The target was an HPF/RaiA family ribosome-associated protein from Cytophagales. The site lay across two of its helices, a nearby loop and the C-terminal end of the sequence, and the binder was a 124-residue nanobody.

Target sequence: MKIEFHTEKDANGGKKSADSYIYKIESALEPFREVITHLDAHLSDEDPAHTGVNTKKCKLEIRLENRKPIAVTDQSDTYEKAIDNALIKLTASLNDFG

Starting nanobody: QVQLQESGGGLVQAGGSLRLSCTVSGRTSGFIILGWFRQAAGKGREFVAAMQWISGKTYHTDSVKGRFTISKDSAKNTMYLQMNSLKPEDTAVYYCAHLRYDPFSRDNFIPTNWGQGTQVTVSS

A model of the two together, with the target as the first chain:
Amino acid sequence: MKIEFHTEKDANGGKKSADSYIYKIESALEPFREVITHLDAHLSDEDPAHTGVNTKKCKLEIRLENRKPIAVTDQSDTYEKAIDNALIKLTASLNDFG
Amino acid sequence: QVQLQESGGGLVQAGGSLRLSCTVSGRTSGFIILGWFRQAAGKGREFVAAMQWISGKTYHTDSVKGRFTISKDSAKNTMYLQMNSLKPEDTAVYYCAHLRYDPFSRDNFIPTNWGQGTQVTVSS
Repeated sequence: MKIEFHTEKDANGGKKSADSYIYKIESALEPFREVITHLDAHLSDEDPAHTGVNTKKCKLEIRLENRKPIAVTDQSDTYEKAIDNALIKLTASLNDFG
Repeated sequence: QVQLQESGGGLVQAGGSLRLSCTVSGRTSGFIILGWFRQAAGKGREFVAAMQWISGKTYHTDSVKGRFTISKDSAKNTMYLQMNSLKPEDTAVYYCAHLRYDPFSRDNFIPTNWGQGTQVTVSS
């Protein structure tokens, strides 16, 4: 499984934060490692409702061998929570895909 | 929805072996996770083993590791639990289940649908 990070800005001070997020994603998707070929992660700070809360967005998109891609999003008060919640949605989609 | 039917339970002496079967029917894509749980009298259901169907990757609880082996026959849509070196403590109703994976819960494999169960009794 190859993971690519795409961020509008370095959320937590650079390469160390990205490596930590990559480790989290790899660990959370361990049962599906052999069936996922590629994962794109997009982190952004968005506030379309102008609330000032829950502005950290994570989008995860996976490519599966010989299957349609799956994409999920979540928005929370931290990137860690947005990533965690997106991973929960992604694993649920993988379980329901079968 | 996935339907599950267990078979192969029975009475066996300590140190013996038994193979359980779980026939799977209904809609499957092959990305599903299937597993075995067991429930001893007066206790809750506990995780025994799981398998990601396509990859064949397996997971076992520590107390059965090295003694129990989960496997499949894809042509027959059947999952197996081979139980060796059985102990009286393994006495329980064994269930196969369709599992949801939650990477952040205390129990990563969360059952969503169950079979009827098959009794395994290990005498001393």

Residues are numbered sequentially along each chain, not by an antibody scheme. All structures and outcomes here are a model's predictions, unverified by experiment. Each variant was built on the best design so far, the parent sequence, and compared with it.

The first variant was Y59S+F104K. In CDR2, Y59 hydrogen-bonded to target E30, while F104 in CDR3 rested against target D84, L87 and I88. With both replacements in place, predicted binding fell, and the model could not place the binder reliably. Lysine probably suited the leucine and isoleucine poorly, though Y59S could have contributed too.

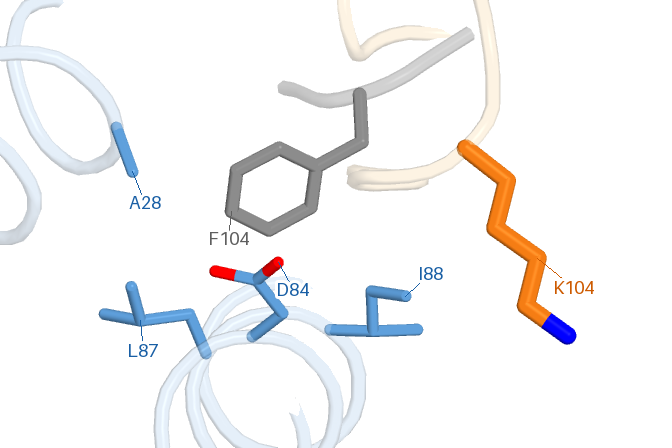
F104K laid onto the parent's pose near target D84, L87 and I88, with the old side chain gray, the new one orange and target residues blue. Dashes in these pictures mark polar contacts in a single prediction; the description keeps to bonds found in a majority of the models.

Next came I33V in CDR1, where the isoleucine leaned on target F32. The predicted outcome was a decline in binding, with no dependable pose. Valine is one carbon shorter, so it may have fallen short of the target's ring.

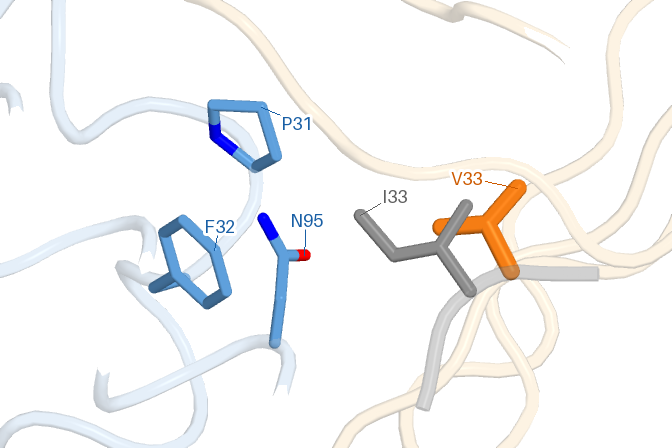
I33V near target P31, F32 and N95.

I32T+Y101P replaced a CDR1 residue that grazed target N95 and a CDR3 tyrosine that covered target P31, F32 and T91, its backbone hydrogen-bonding to T91. Against the parent sequence, it likely lost on binding. Its placement was uncertain. Proline removes both the aromatic ring and the backbone NH, making it my main suspect, though it was not tested alone.

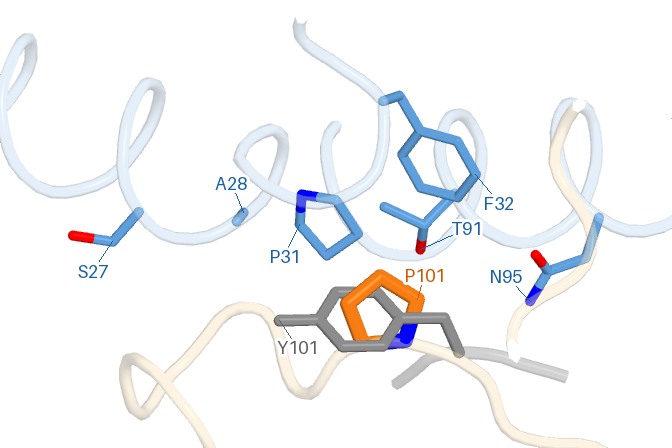
Y101P near target P31, F32 and T91.

I32D+I33V changed two neighboring isoleucines, the first brushing target N95 and the second touching target F32. As I read the prediction, this was a loss for binding, and no reliable pose emerged. I33V had already lost alone, so little could be learned about the aspartate.

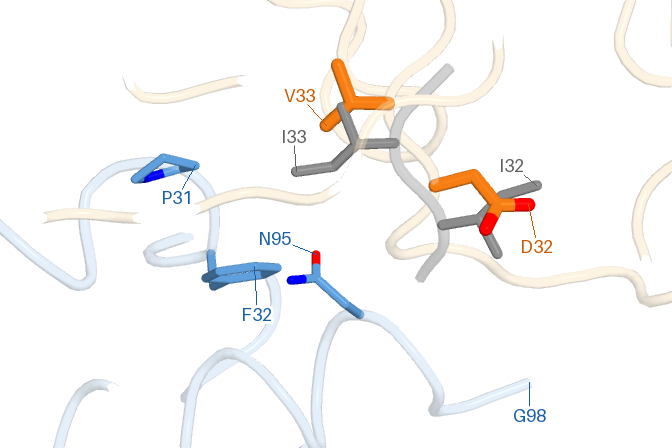
I32D+I33V near target P31, F32 and N95.

F31E+Y101F altered F31 in CDR1, which nestled among target V35, L64, R67 and F97, and removed the hydroxyl from Y101, which lay over target P31, F32 and T91. This binder was a weaker predicted hit than the parent sequence, with no trustworthy pose. Burying a carboxylate in a mostly nonpolar pocket was plausibly costly, although the missing hydroxyl could also have mattered.

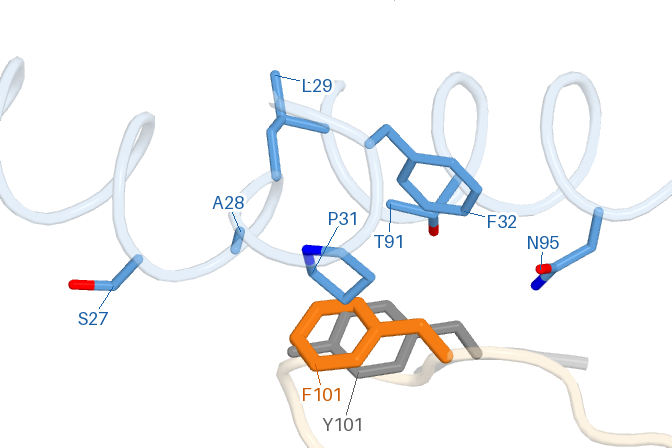
Y101F near target A28, P31, F32 and T91.

In S29Y+I32V, the outgoing CDR1 serine hydrogen-bonded to the backbone of target F97 and touched G98, while I32 skimmed target N95. Bearing these replacements, the binder was predicted to bind about as strongly as before. Y29 only brushed the target's tail, but binder V32 and H98 both met target F97, perhaps offsetting the lost bond.

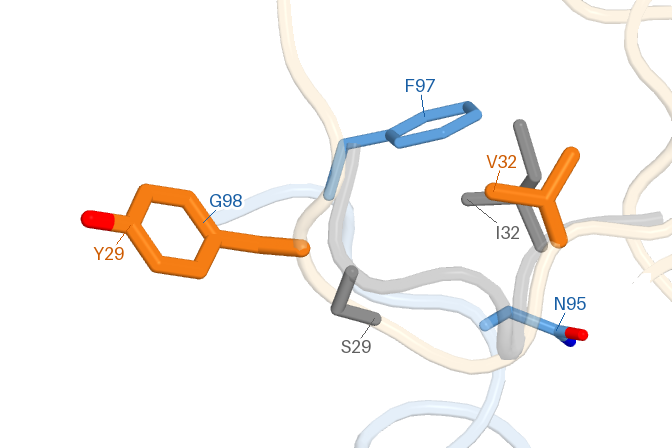
S29Y+I32V near target N95, F97 and G98.

I33M+F104Y changed the residue against target F32 and the ring against target D84, L87 and I88. With the pair in place, modelled binding stayed about level. M33 made no lasting contact, whereas Y104 hydrogen-bonded to target D84 and still touched I88, and binder Y101 gained a bond to the backbone of target A28. Gains and losses may have cancelled.

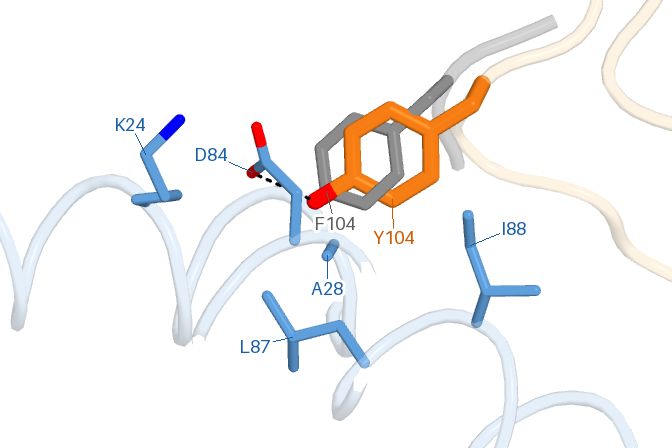
F104Y near target D84, L87 and I88.

I33F put an aromatic ring where isoleucine had touched target F32. The predicted outcome was an improvement, and this became the parent sequence. F33 reached both P31 and F32 of the target, and binder Y101 bonded to the backbone of target A28. Binder I54 lost its contact with target V35, and Y59 its bond to target E30. A rigid, flat side chain apparently covered the proline and phenylalanine better than a small branched one.

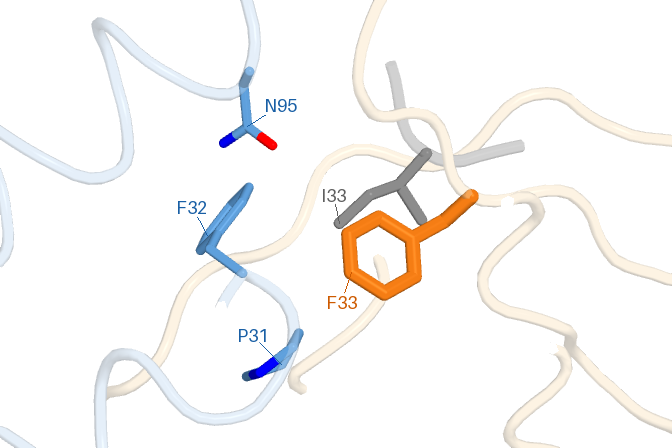
I33F near target P31, F32 and N95.

R100F+P103M changed two CDR3 residues: R100 lightly touched target N95 and D96, and P103 sat against target A28 and T91. Against the parent sequence, this variant likely lost heavily on binding, and it could not be placed with confidence. Proline may have both fitted snugly and held the loop in shape, but the two replacements could not be separated.

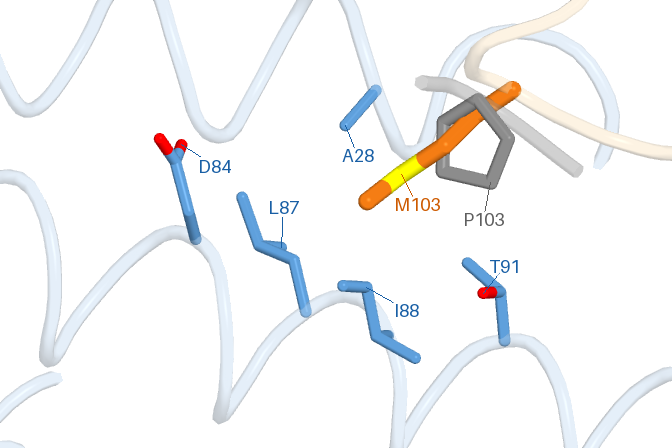
P103M near target A28 and T91.

F31L shrank a side chain that, in this parent sequence, contacted target F32 and V35. I read the prediction as a loss for binding. The pose was unreliable, so the cause was unclear; leucine may have filled the space less well in this background.

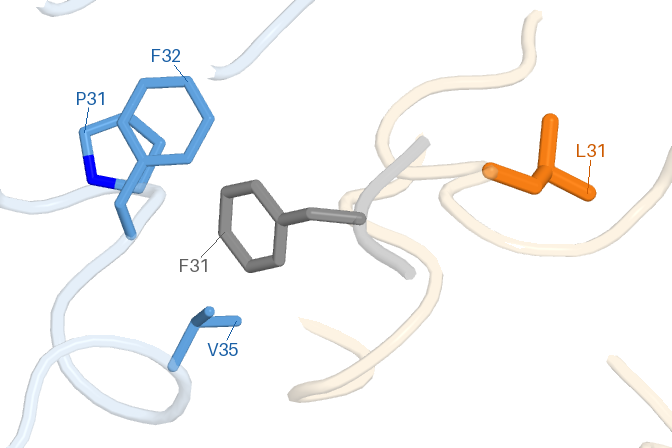
F31L laid onto the parent's pose near target P31, F32 and V35.

K57R+R100Y replaced a CDR2 lysine that now only grazed target E30 and the arginine skimming target N95 and D96. This binder was a stronger predicted hit and became the parent sequence. R57 formed salt bridges with target E30 and E34 and lay against target R33 despite their like charges, while Y100 settled against target N95. Arginine's broad charged group seemed well suited to spanning two glutamates, though the tyrosine may have shared the credit.

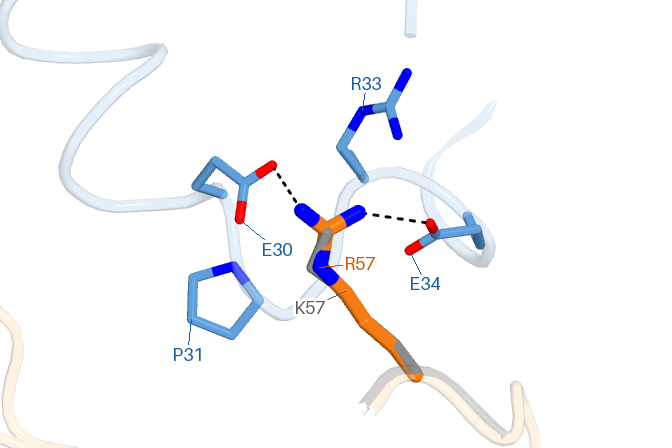
K57R near target E30, R33 and E34, with the old binder laid onto the new pose.

S29D+F31L returned to CDR1. By now S29 only brushed target G98, while F31 sat among target V35, L64, R67, L94 and F97, bonding backbone to backbone with F97. Bearing both replacements, the binder was predicted to bind more strongly, and both were carried forward. The backbone of D29 hydrogen-bonded to target R67, and L31 kept the phenylalanine's contacts apart from L94. Since F31L had lost earlier, its value probably depended on context: the aspartate near a positive residue, the changed parent sequence, or both.

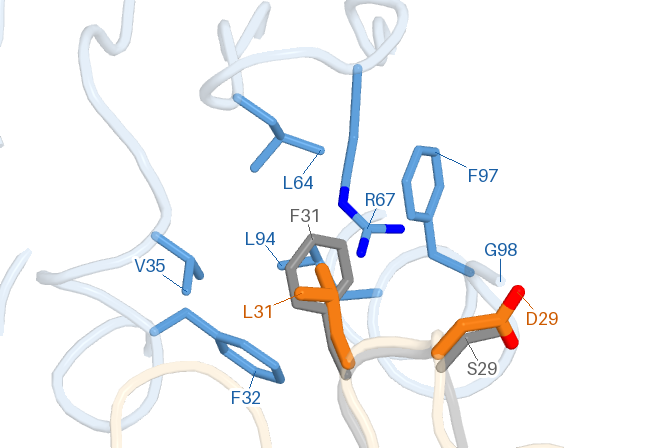
S29D+F31L near target V35, L64, R67 and F97.

L31F+Y100I restored phenylalanine in place of the leucine lodged among target V35, L64, R67 and F97, and replaced the tyrosine against target N95. With these in place, predicted binding fell sharply. I100 still touched target N95, but F31 had no stable contact. Binder D29 and Y101 lost their bonds to target R67 and A28, and R57 its close fit against target E34. The spread of losses suggested a shifted pose, which either replacement could have caused.

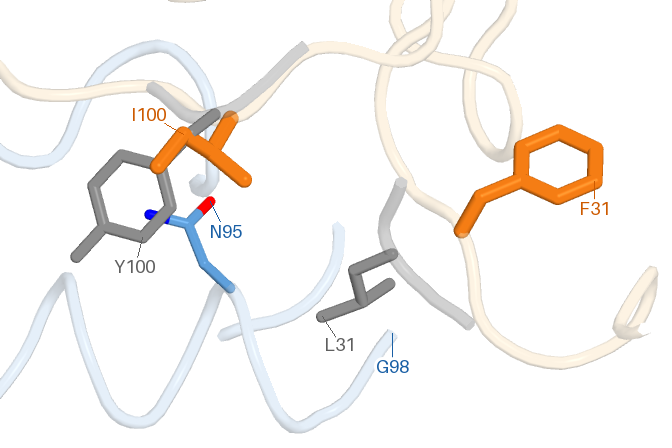
L31F+Y100I with target N95 and G98, the old binder laid onto the new pose.

I54L+R57K changed two CDR2 residues. I54 grazed target V35 and R67, and R57 bridged target E30 and E34 while touching P31 and R33. The predicted outcome was essentially no change, so the parent sequence stayed. K57 kept only the bridge to target E30, while L54 made firmer contact with target V35. Either the leucine compensated or the second bridge added little.

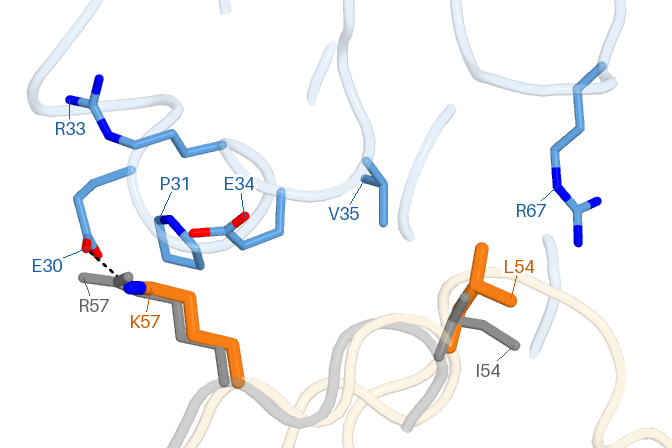
I54L+R57K near target E30, P31, E34 and V35.

Y59E+Y100H replaced two tyrosines: Y59, which was again bonded to target E30 and touched P31, and Y100, against target N95. Compared with the parent sequence, it likely lost on binding. H100 still met target N95, but E59 held no steady contact. A glutamate probably gave up the ring's cover of target P31 while bringing negative charge near E30.

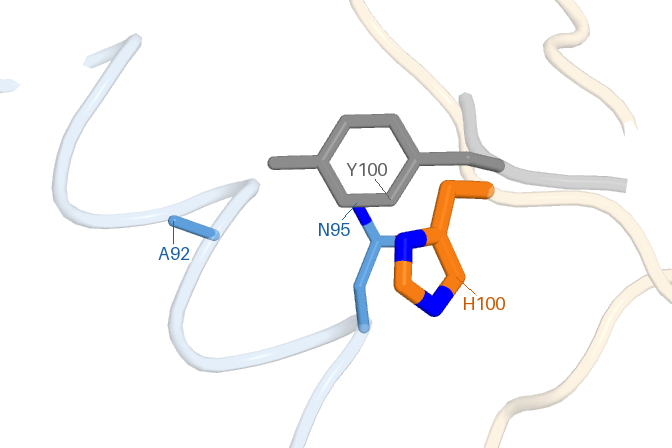
Y100H near target A92 and N95.

R57T+F104M replaced the arginine bridging target E30 and E34 and the ring on target D84, L87 and I88. The way I see it, the prediction was a loss for binding. M104 kept all three neighbors and binder F109 picked up target P31, but T57 merely brushed target R33 and E34. Losing both salt bridges looked the likelier cause, though methionine was not cleared.

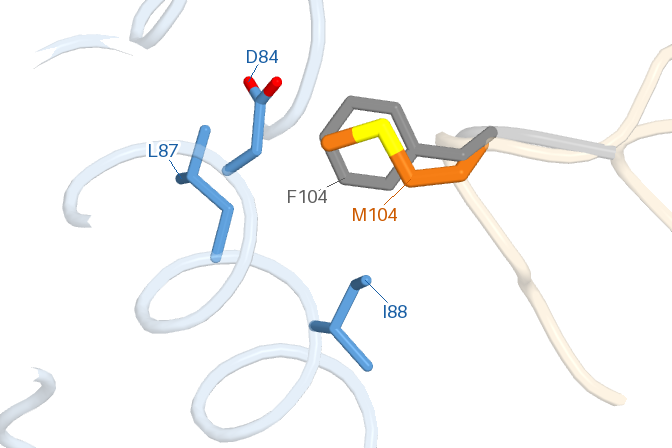
F104M near target D84, L87 and I88.

Y100Q+F104M removed two CDR3 rings, one against target N95 and the other against target D84, L87 and I88. This binder was a much weaker predicted hit. Both new residues kept those partners, binder R27 reached target G98, and R57 loosened against target E34. The contacts did not explain so large a drop; perhaps flexible chains fitted less firmly than rings.

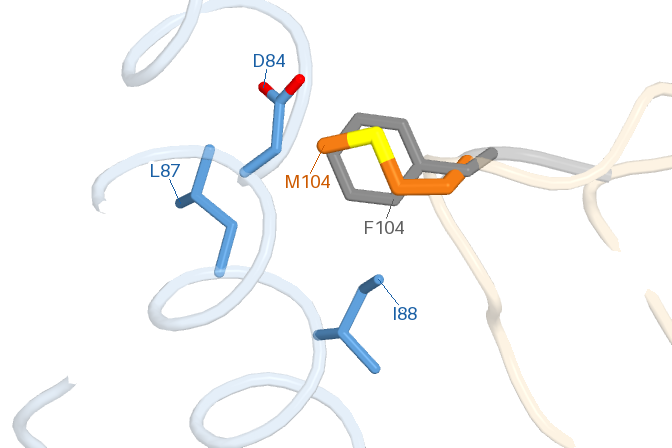
F104M, from the Y100Q+F104M variant, near target D84, L87 and I88.

F33W+S55D enlarged the ring covering target P31 and F32 and replaced a CDR2 serine touching target E34. Bearing these, the binder was predicted to bind far less strongly. W33 kept only target P31, and D55 lay against target E34 and V35. Binder R57 gained a bond to the backbone of target E30 but lost its salt bridge to E34. Tryptophan may have been too bulky, and aspartate beside a glutamate was probably repulsive.

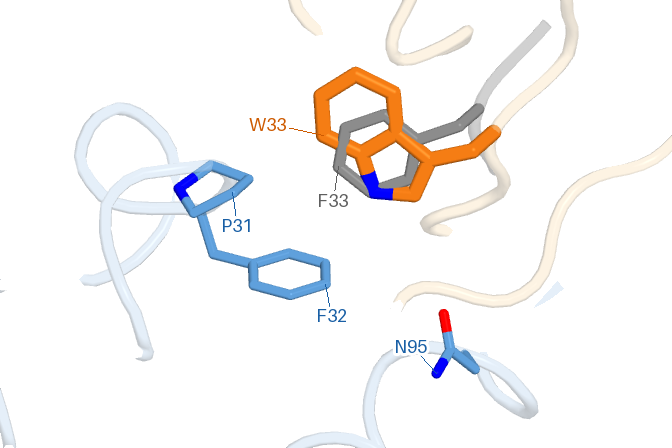
F33W near target P31, F32 and N95.

G30R+Y59F replaced a CDR1 glycine that skimmed target R67, F97 and G98, and removed the hydroxyl through which Y59, resting on target P31, bonded to target E30. With both in place, predicted binding rose greatly, giving a new parent sequence. R30 lay along target D96, F97 and G98, and F59 stayed on target P31. New hydrogen bonds joined binder H98 to target D96, the L31 backbone to that of target D96, and R57 to the backbone of target E30. Arginine plausibly helped secure the acidic tail, although neither replacement was tested alone.

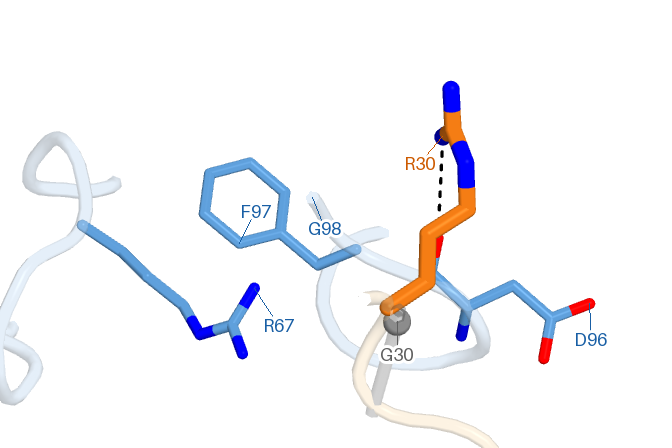
G30R near target R67, D96, F97 and G98.

That variant was the best overall, carrying S29D+G30R+F31L+I33F+K57R+Y59F+R100Y. Its modelled interface was confident, and its predicted binding was far better than the starting design's.

Final nanobody: QVQLQESGGGLVQAGGSLRLSCTVSGRTDRLIFLGWFRQAAGKGREFVAAMQWISGRTFHTDSVKGRFTISKDSAKNTMYLQMNSLKPEDTAVYYCAHLYYDPFSRDNFIPTNWGQGTQVTVSS

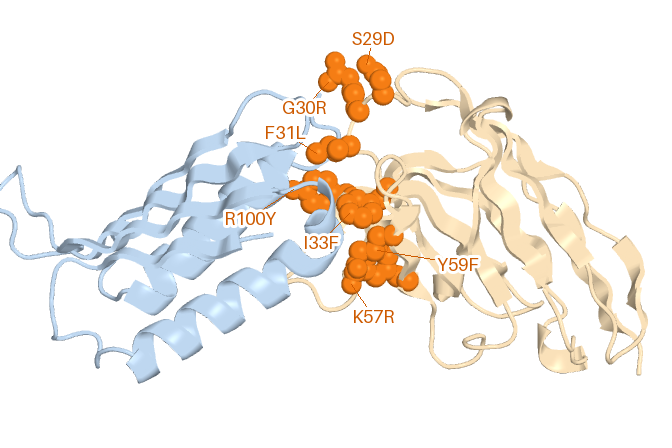
The whole final complex, with the target pale blue, the binder pale orange and side chains that differ from the start as orange spheres.

For this target, the predictions favored nonpolar cover of the helices, with charged residues at the edges. Target P31 and F32 were best served by phenylalanine at binder position 33, the only gain traced to a single replacement, alongside Y101 and a ring at 59. In CDR3, they favored keeping P103 against target A28 and T91, a ring at 104 over target L87 and I88, and tyrosine at 100 beside target N95.

In CDR1, the favored combination was D29 near target R67, R30 along the tail, and L31 among target V35, R67 and F97, with backbone bonds to the tail. Leucine there paid off only in the later background. Binder position 57 favored a long positive side chain facing target E30 and E34.

The predictions argued against valine or tryptophan at binder position 33, acids at 31, 55 or 59, lysine or methionine at 104, a short neutral residue at 57, and replacing Y101 or P103. Apart from valine at 33, those warnings came from paired replacements, so each remained an inference.